User: How does this starting minibinder sit on its target, a bacterial VOC family protein?

Target: MQHAINWFEIPVADLSRATAFYAEVLRIELRPERFQETPMAVFPYGPPEQAVGGALILDARKRPSAAGVVIYLSAGTDIRGAVSRVVKAGGRVMMPVTDIGDPGFIALIQDTEGNVVGLHEARLPQTAATPAPAAT

Binder: SNFSDELFDILMDAFDGNEDAARNYRDVVLHLLREISAEETLALVADVFDDDPEALRRIEELFEKYPGQ

Computed backbone of the complex, before any changes:
Amino acid sequence: MQHAINWFEIPVADLSRATAFYAEVLRIELRPERFQETPMAVFPYGPPEQAVGGALILDARKRPSAAGVVIYLSAGTDIRGAVSRVVKAGGRVMMPVTDIGDPGFIALIQDTEGNVVGLHEARLPQTAATPAPAAT
Amino acid sequence: SNFSDELFDILMDAFDGNEDAARNYRDVVLHLLREISAEETLALVADVFDDDPEALRRIEELFEKYPGQ
């Protein structure tokens, strides 16, 4: 299995607050962990051979930022629901749900820590009962 | 518009006077209304405000006042 990334880390200033934000927005449960004394909250991910995982990490050497790398988290099949929960969960919507063609739908949000994070929903295949335009 | 202005007023109360949050959520709702039906939009909003029945009631009344948008 080939992925461009093996693990991601999202820096946080308040691990409990950030955990609550992502749990509410994505309707997931994050698993608390420690790695070499560093507290973290691990995102749920699928089988290790087929999926990429990551964590919220509380490390004084890593500061939240709206600048730099943007990671696109999976919103599963409900990116509109996820985005609709962002503001009340304490974040901000930076770019609304946007159809980008074959890759599906994306949005940009700001979490409670100040990070800018992407959300992505893959496009579902069209059913045979709704034929595509007469393409080649 | 009157819908947008009235929605903003409801959200200002719901977000305890946080104008940036109220404006940002208003824009989310307006964007949803361009992409999906008012019924589908209200279902998402109702799920978000299930812990704030007064805000939800006002939003439901607003959607009834402006059918189709």

Reply: All structures and outcomes here are computed; no binder was made or assayed. The binder has 69 residues, so higher numbers always mean the target, and I flag any lower-numbered target residues.

Binder L32, I36 and L44 surround target R80, which forms a salt bridge with E35. F15, Y25, V48 and F49 cover the target helix around S84, R85, V87 and K88. N24 and V28 meet V93, while H31 rests against P96 and V97. Binder D20, D47 and D51 pair with target R92, R27 and K88, respectively. This design is the first reference, the running best on which each trial builds.

User: Trial 1 makes D16->G, A21->G and E35->D. D16 has no lasting contact, A21 grazes V87, and E35 pairs with R80. What happens?

Reply: A large predicted gain, and all three mutations enter the reference. The glycines add no contacts, and D35 keeps the salt bridge. A shorter acid may hold R80 with less lost flexibility, but its contribution is not isolated.

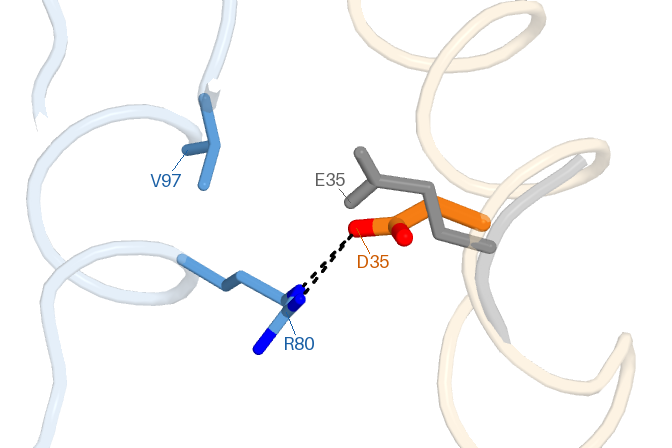
E35->D near target R80 and V97, with the old side chain gray, the new one orange and target residues blue. Only one of the repeated predictions is pictured each time, with dashes for its possible hydrogen bonds; only those that persist from model to model count as bonds in the text.

User: Trial 2 tries L32->I and D35->E, both at R80, with D47->E at the bridge to target R27.

Reply: The predicted loss is large. Both bridges survive, but I32 only brushes R80 and S84, suggesting looser packing.

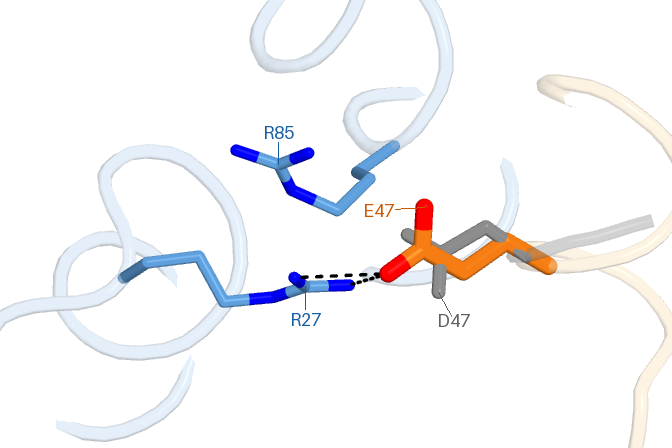
D47->E beside target R27 and R85.

User: Trial 3 combines G16->D, away from the interface, with D35->E and L44->I, which both contact R80.

Reply: This gives a large predicted loss. E35 loses the bridge, and I44 only skims R80 and S84. Y25 reaches S84, but the weaker hold on R80 probably matters more.

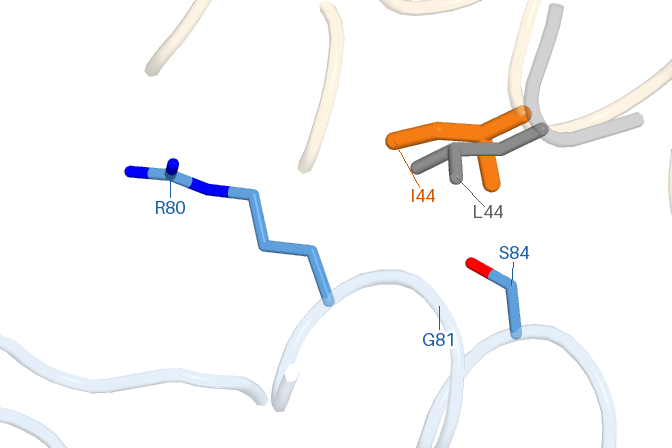
L44->I near target R80, G81 and S84.

User: Trial 4 makes N24->Q, V28->L and R58->K. N24 touches V87, R92 and V93 and hydrogen-bonds to the V93 backbone; V28 touches V93; binder R58 has no stable partner.

Reply: A large predicted loss follows. Q24 keeps the hydrogen bond, but neither it nor L28 packs against V93. L28 meets S84 instead, and F15 leaves K88. The longer side chains may fit this strand poorly.

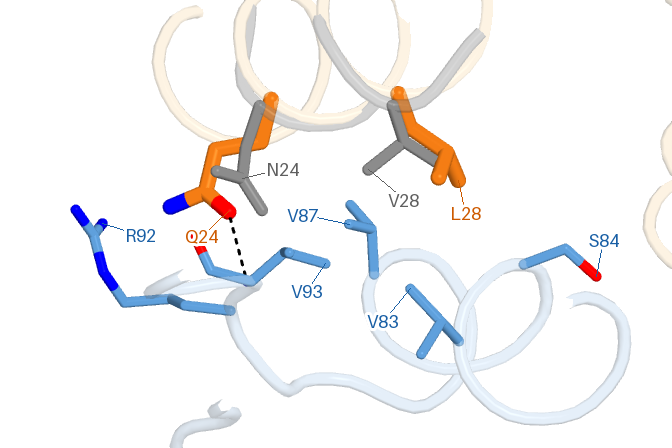
N24->Q and V28->L among target V83, S84, V87, R92 and V93.

User: What about trial 5: F15->K, L32->A and L44->F? F15 covers V87 and K88, and both leucines flank R80.

Reply: It is a large predicted loss, with no reliable binding pose. Plausibly, lysine is repelled by K88 while alanine removes packing.

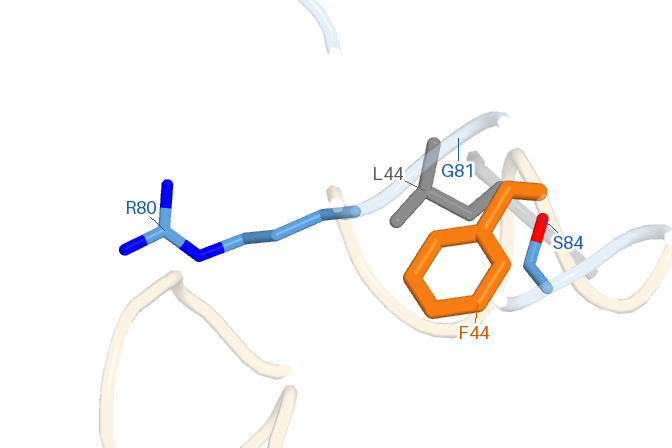
L44->F beside target R80, G81 and S84.

User: Trial 6 has G21->A, at the edge of V87, plus D35->E and L44->H at R80.

Reply: The result is a predicted loss. A21 still grazes V87, H44 lies against R80, and D47 adds a bridge to R85. E35 hardly reaches R80, so the missing bridge there may be responsible.

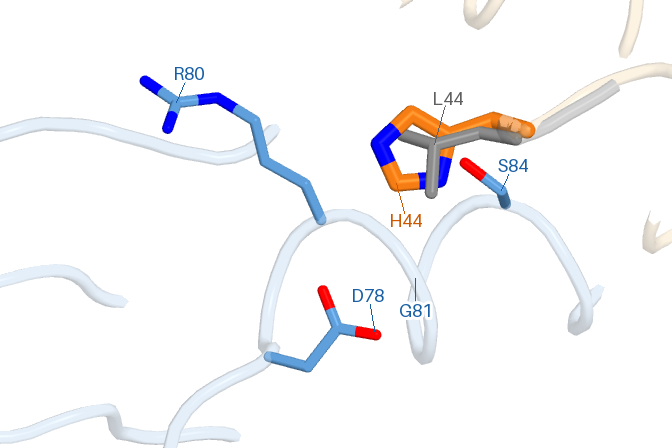
L44->H near target D78, R80, G81 and S84.

User: Trial 7 makes F15->W at V87 and K88, with D47->W and D51->G at the bridges to target R27 and K88.

Reply: That brings a large predicted loss and an uncertain placement. Removing two acids probably costs attraction to this basic surface, and the tryptophans may crowd it.

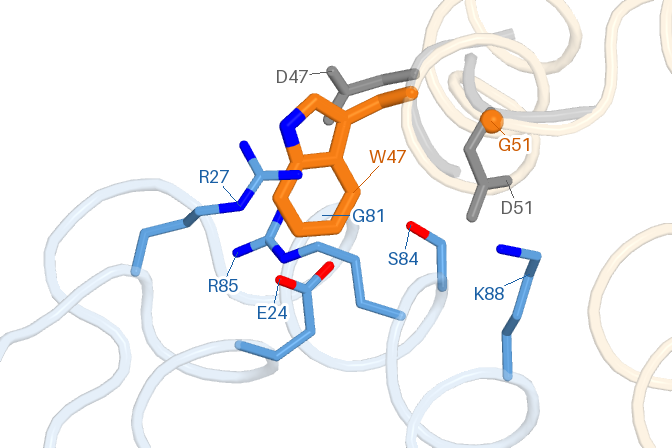
D47->W and D51->G overlaid on the reference pose, near target R27, R85 and K88.

User: Trial 8 changes three partners of R80: D35->S, I36->M and L44->Y.

Reply: Together they give a large predicted loss. M36 still touches R80, and Y44 contacts D78, R80 and G81, hydrogen-bonding to D78. S35 scarcely meets R80; the additions apparently cannot replace the salt bridge.

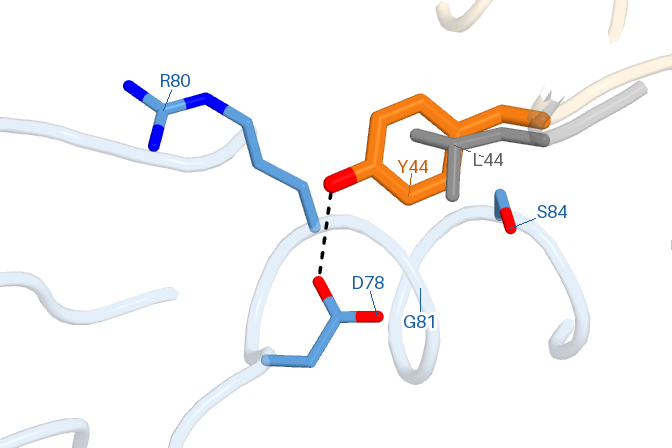
L44->Y among target D78, R80, G81 and S84.

User: Trial 9 makes D5->E and E54->V, where neither residue steadily contacts the target.

Reply: Predicted binding is essentially unchanged, probably because both positions stay outside the interface. Neither mutation is kept.

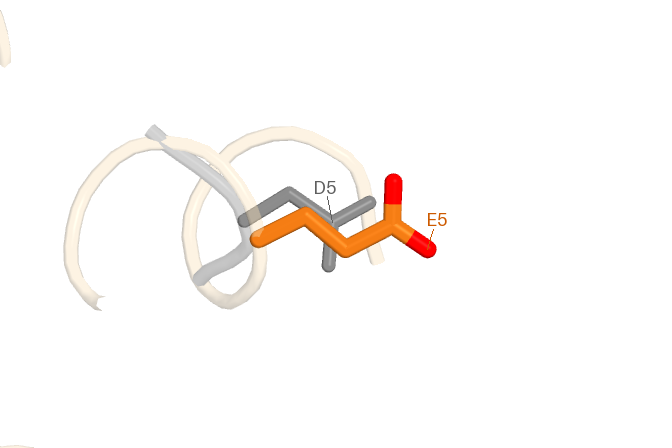
D5->E, with no target residue near enough to show.

User: Trial 10 pairs L32->D with D35->Q. L32 leans on R80, and D35 supplies its salt bridge.

Reply: A predicted gain, so both join the reference. D32 both packs against R80 and bridges to it, while Q35 hydrogen-bonds to it. Two polar partners likely suit the arginine's charged tip. A D47 bridge to R85 and a V48 backbone hydrogen bond to K88 also appear, though each occurs in losing trials too.

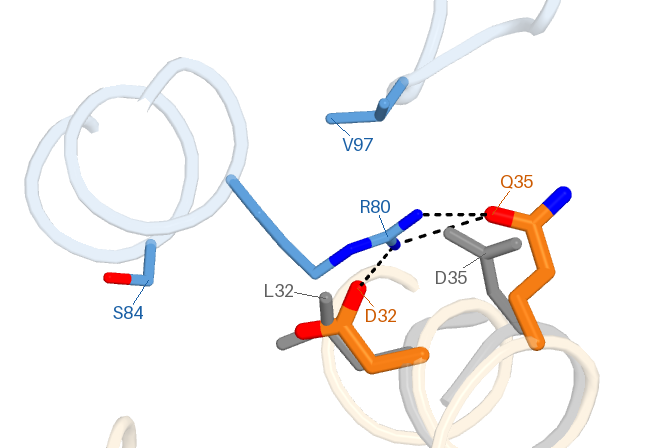
L32->D and D35->Q near target R80, S84 and V97.

User: Trial 11 tries G21->P beside V87, with Q35->I and I36->T at R80.

Reply: The predicted loss is large, and no dependable pose emerges. Proline may disrupt the binder's second helix, and isoleucine cannot supply Q35's hydrogen bond.

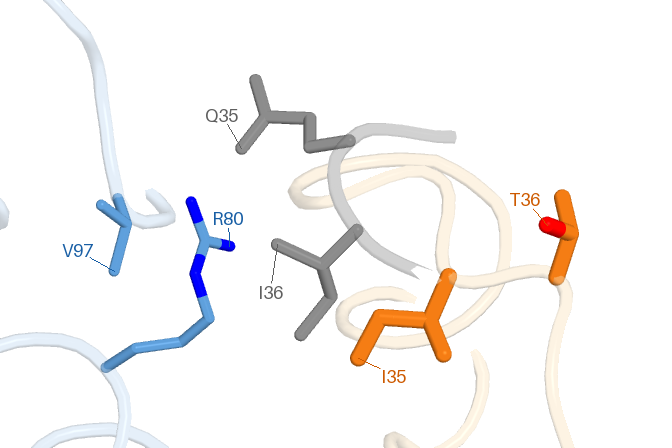
Q35->I and I36->T overlaid on the reference pose, by target R80 and V97.

User: Trial 12 combines N24->Q at V87, R92 and V93 with D32->L and Q35->E at R80.

Reply: This produces a large predicted loss. L32 packs without a bridge, and E35 only grazes R80. Q24 retains its hydrogen bond, but it and V28 lose their packing against V93. Both patches probably suffer.

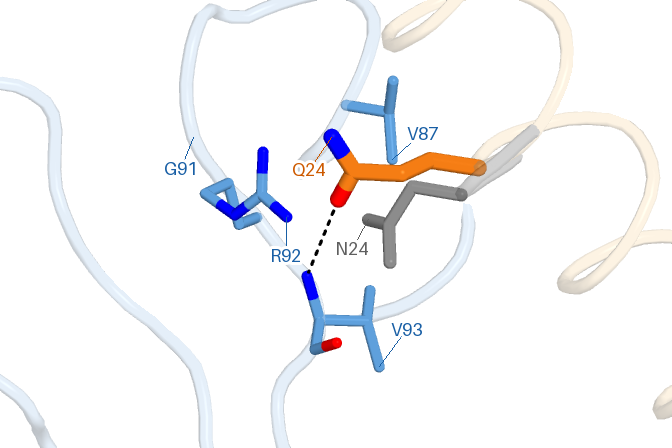
N24->Q beside target V87, G91, R92 and V93.

User: And trial 13? It makes F15->H at V87 and K88, with N24->L and Q35->K at the hydrogen bonds to V93 and R80.

Reply: A large predicted loss, without a trustworthy pose. Leucine's side chain cannot hydrogen-bond, and lysine may repel R80.

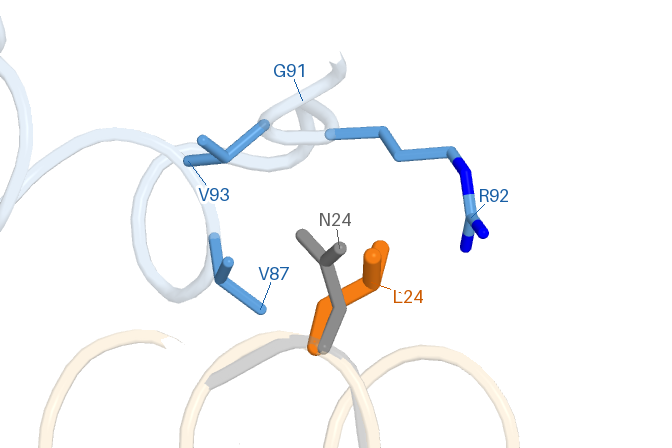
N24->L overlaid on the reference pose, near target V87, G91, R92 and V93.

User: Trial 14 makes L44->F, V48->R and D51->E. L44 touches R80, V48 sits against S84, R85 and K88, and D51 pairs with K88.

Reply: These yield a large predicted loss and leave the pose unresolved. A likely problem is placing a long, positive arginine between R85 and K88.

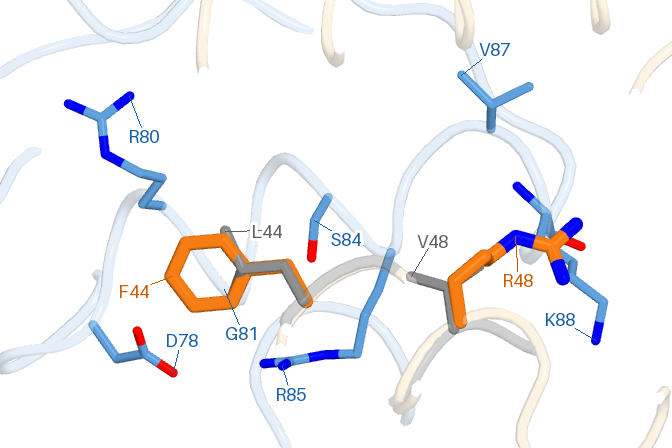
V48->R and L44->F overlaid on the reference pose, near target R80, S84, R85 and K88.

User: Trial 15 has G21->M beside V87, N24->A at the V93 hydrogen bond, and I36->W at R80.

Reply: The outcome is a large predicted loss, with no convincing placement. Alanine removes the bonding amide, and the two bulkier residues may obstruct the fit.

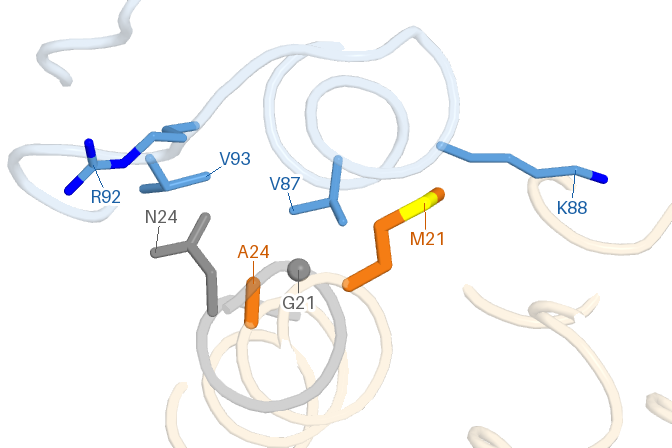
N24->A and G21->M near target V87, K88, R92 and V93.

User: Trial 16 makes Q35->R and L44->V at R80, plus V48->L at S84, R85 and K88.

Reply: It shows a predicted loss. V44 still meets R80, but R35 only brushes it, and L48 loses K88. H31's hydrogen bond, D32's packing and D47's bridge to R85 also go. Charge repulsion and added bulk may unsettle the interface.

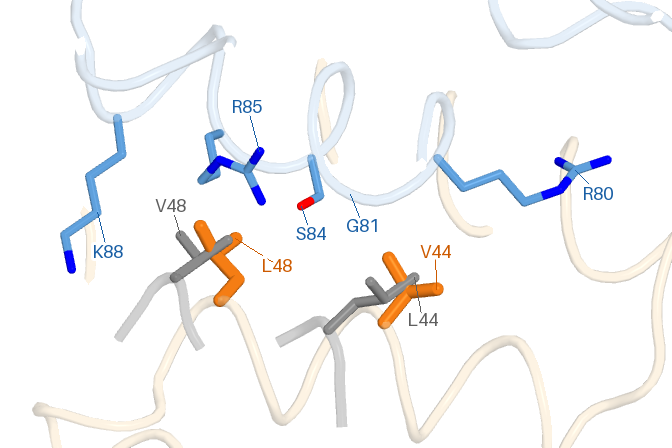
V48->L and L44->V along target R80, G81, S84, R85 and K88.

User: Trial 17 tries H31->N and D32->L. H31 touches P96 and hydrogen-bonds to the V97 backbone; D32 pairs with R80.

Reply: A large predicted loss results. The binder shifts: N31 bonds to the backbone of target A13 and touches target L58, while L32 meets target L58 and A60. The replaced pair probably helps fix the binder's position.

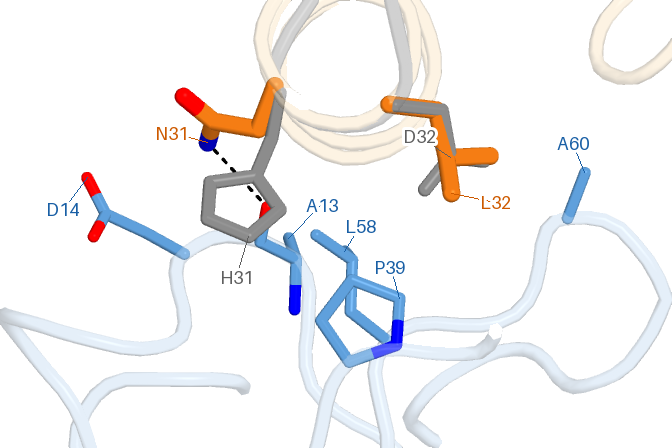
H31->N and D32->L near target A13, L58 and A60, with the old binder overlaid on the new pose.

User: Trial 18 combines L44->V at R80 with D51->L at the K88 bridge.

Reply: Here the predicted loss is large. V44 only skims R80 and S84, L51 has no lasting contact, and F49 leaves K88. The acid may help hold that lysine against the binder.

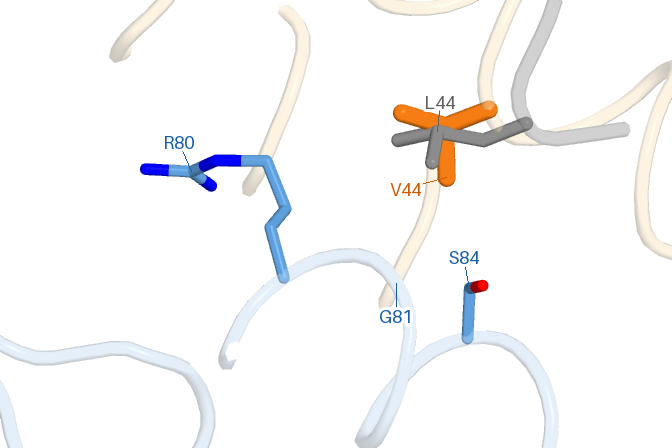
L44->V near target R80, G81 and S84.

User: Which design is best overall?

Reply: The trial 10 design, a large predicted gain over the start, with a confidently modelled interface. It carries D16->G, A21->G, L32->D and E35->Q.

Its sequence: SNFSDELFDILMDAFGGNEDGARNYRDVVLHDLRQISAEETLALVADVFDDDPEALRRIEELFEKYPGQ

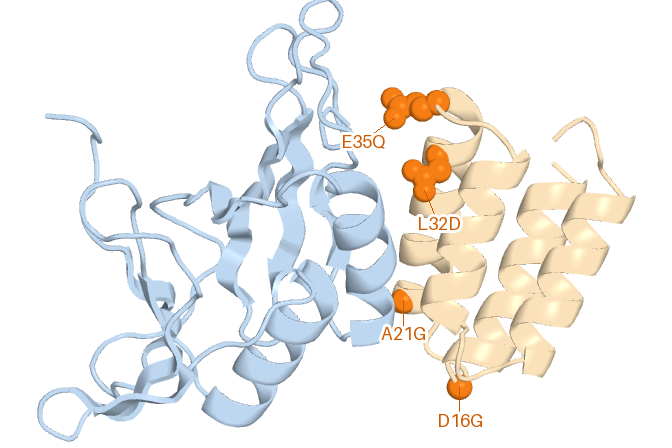
The final complex, with the target pale blue, the binder pale orange and side chains that differ from the start as orange spheres.

User: What does this target want from a binder?

Reply: The predictions favor acids facing its basic residues: binder D32 at R80, supported by Q35; D20 at R92; D47 at target R27 and R85; and D51 at K88. They favor N24 and H31 for hydrogen bonds to the V93 and V97 backbones. Packing comes from aromatic F15, Y25 and F49 around V87 and K88, compact V28 and V48, and aliphatic I36 and L44 beside R80. Glycines at 16 and 21 accompany a gain that their contacts do not explain.

They disfavor designs with positive residues at 15, 35 or 48, lost acids at the salt bridges, or extra bulk at 24, 28, 44 or 48. Even conservative swaps at 44 appear only in losing designs. Because the mutations come in groups, these preferences for individual positions remain inferences.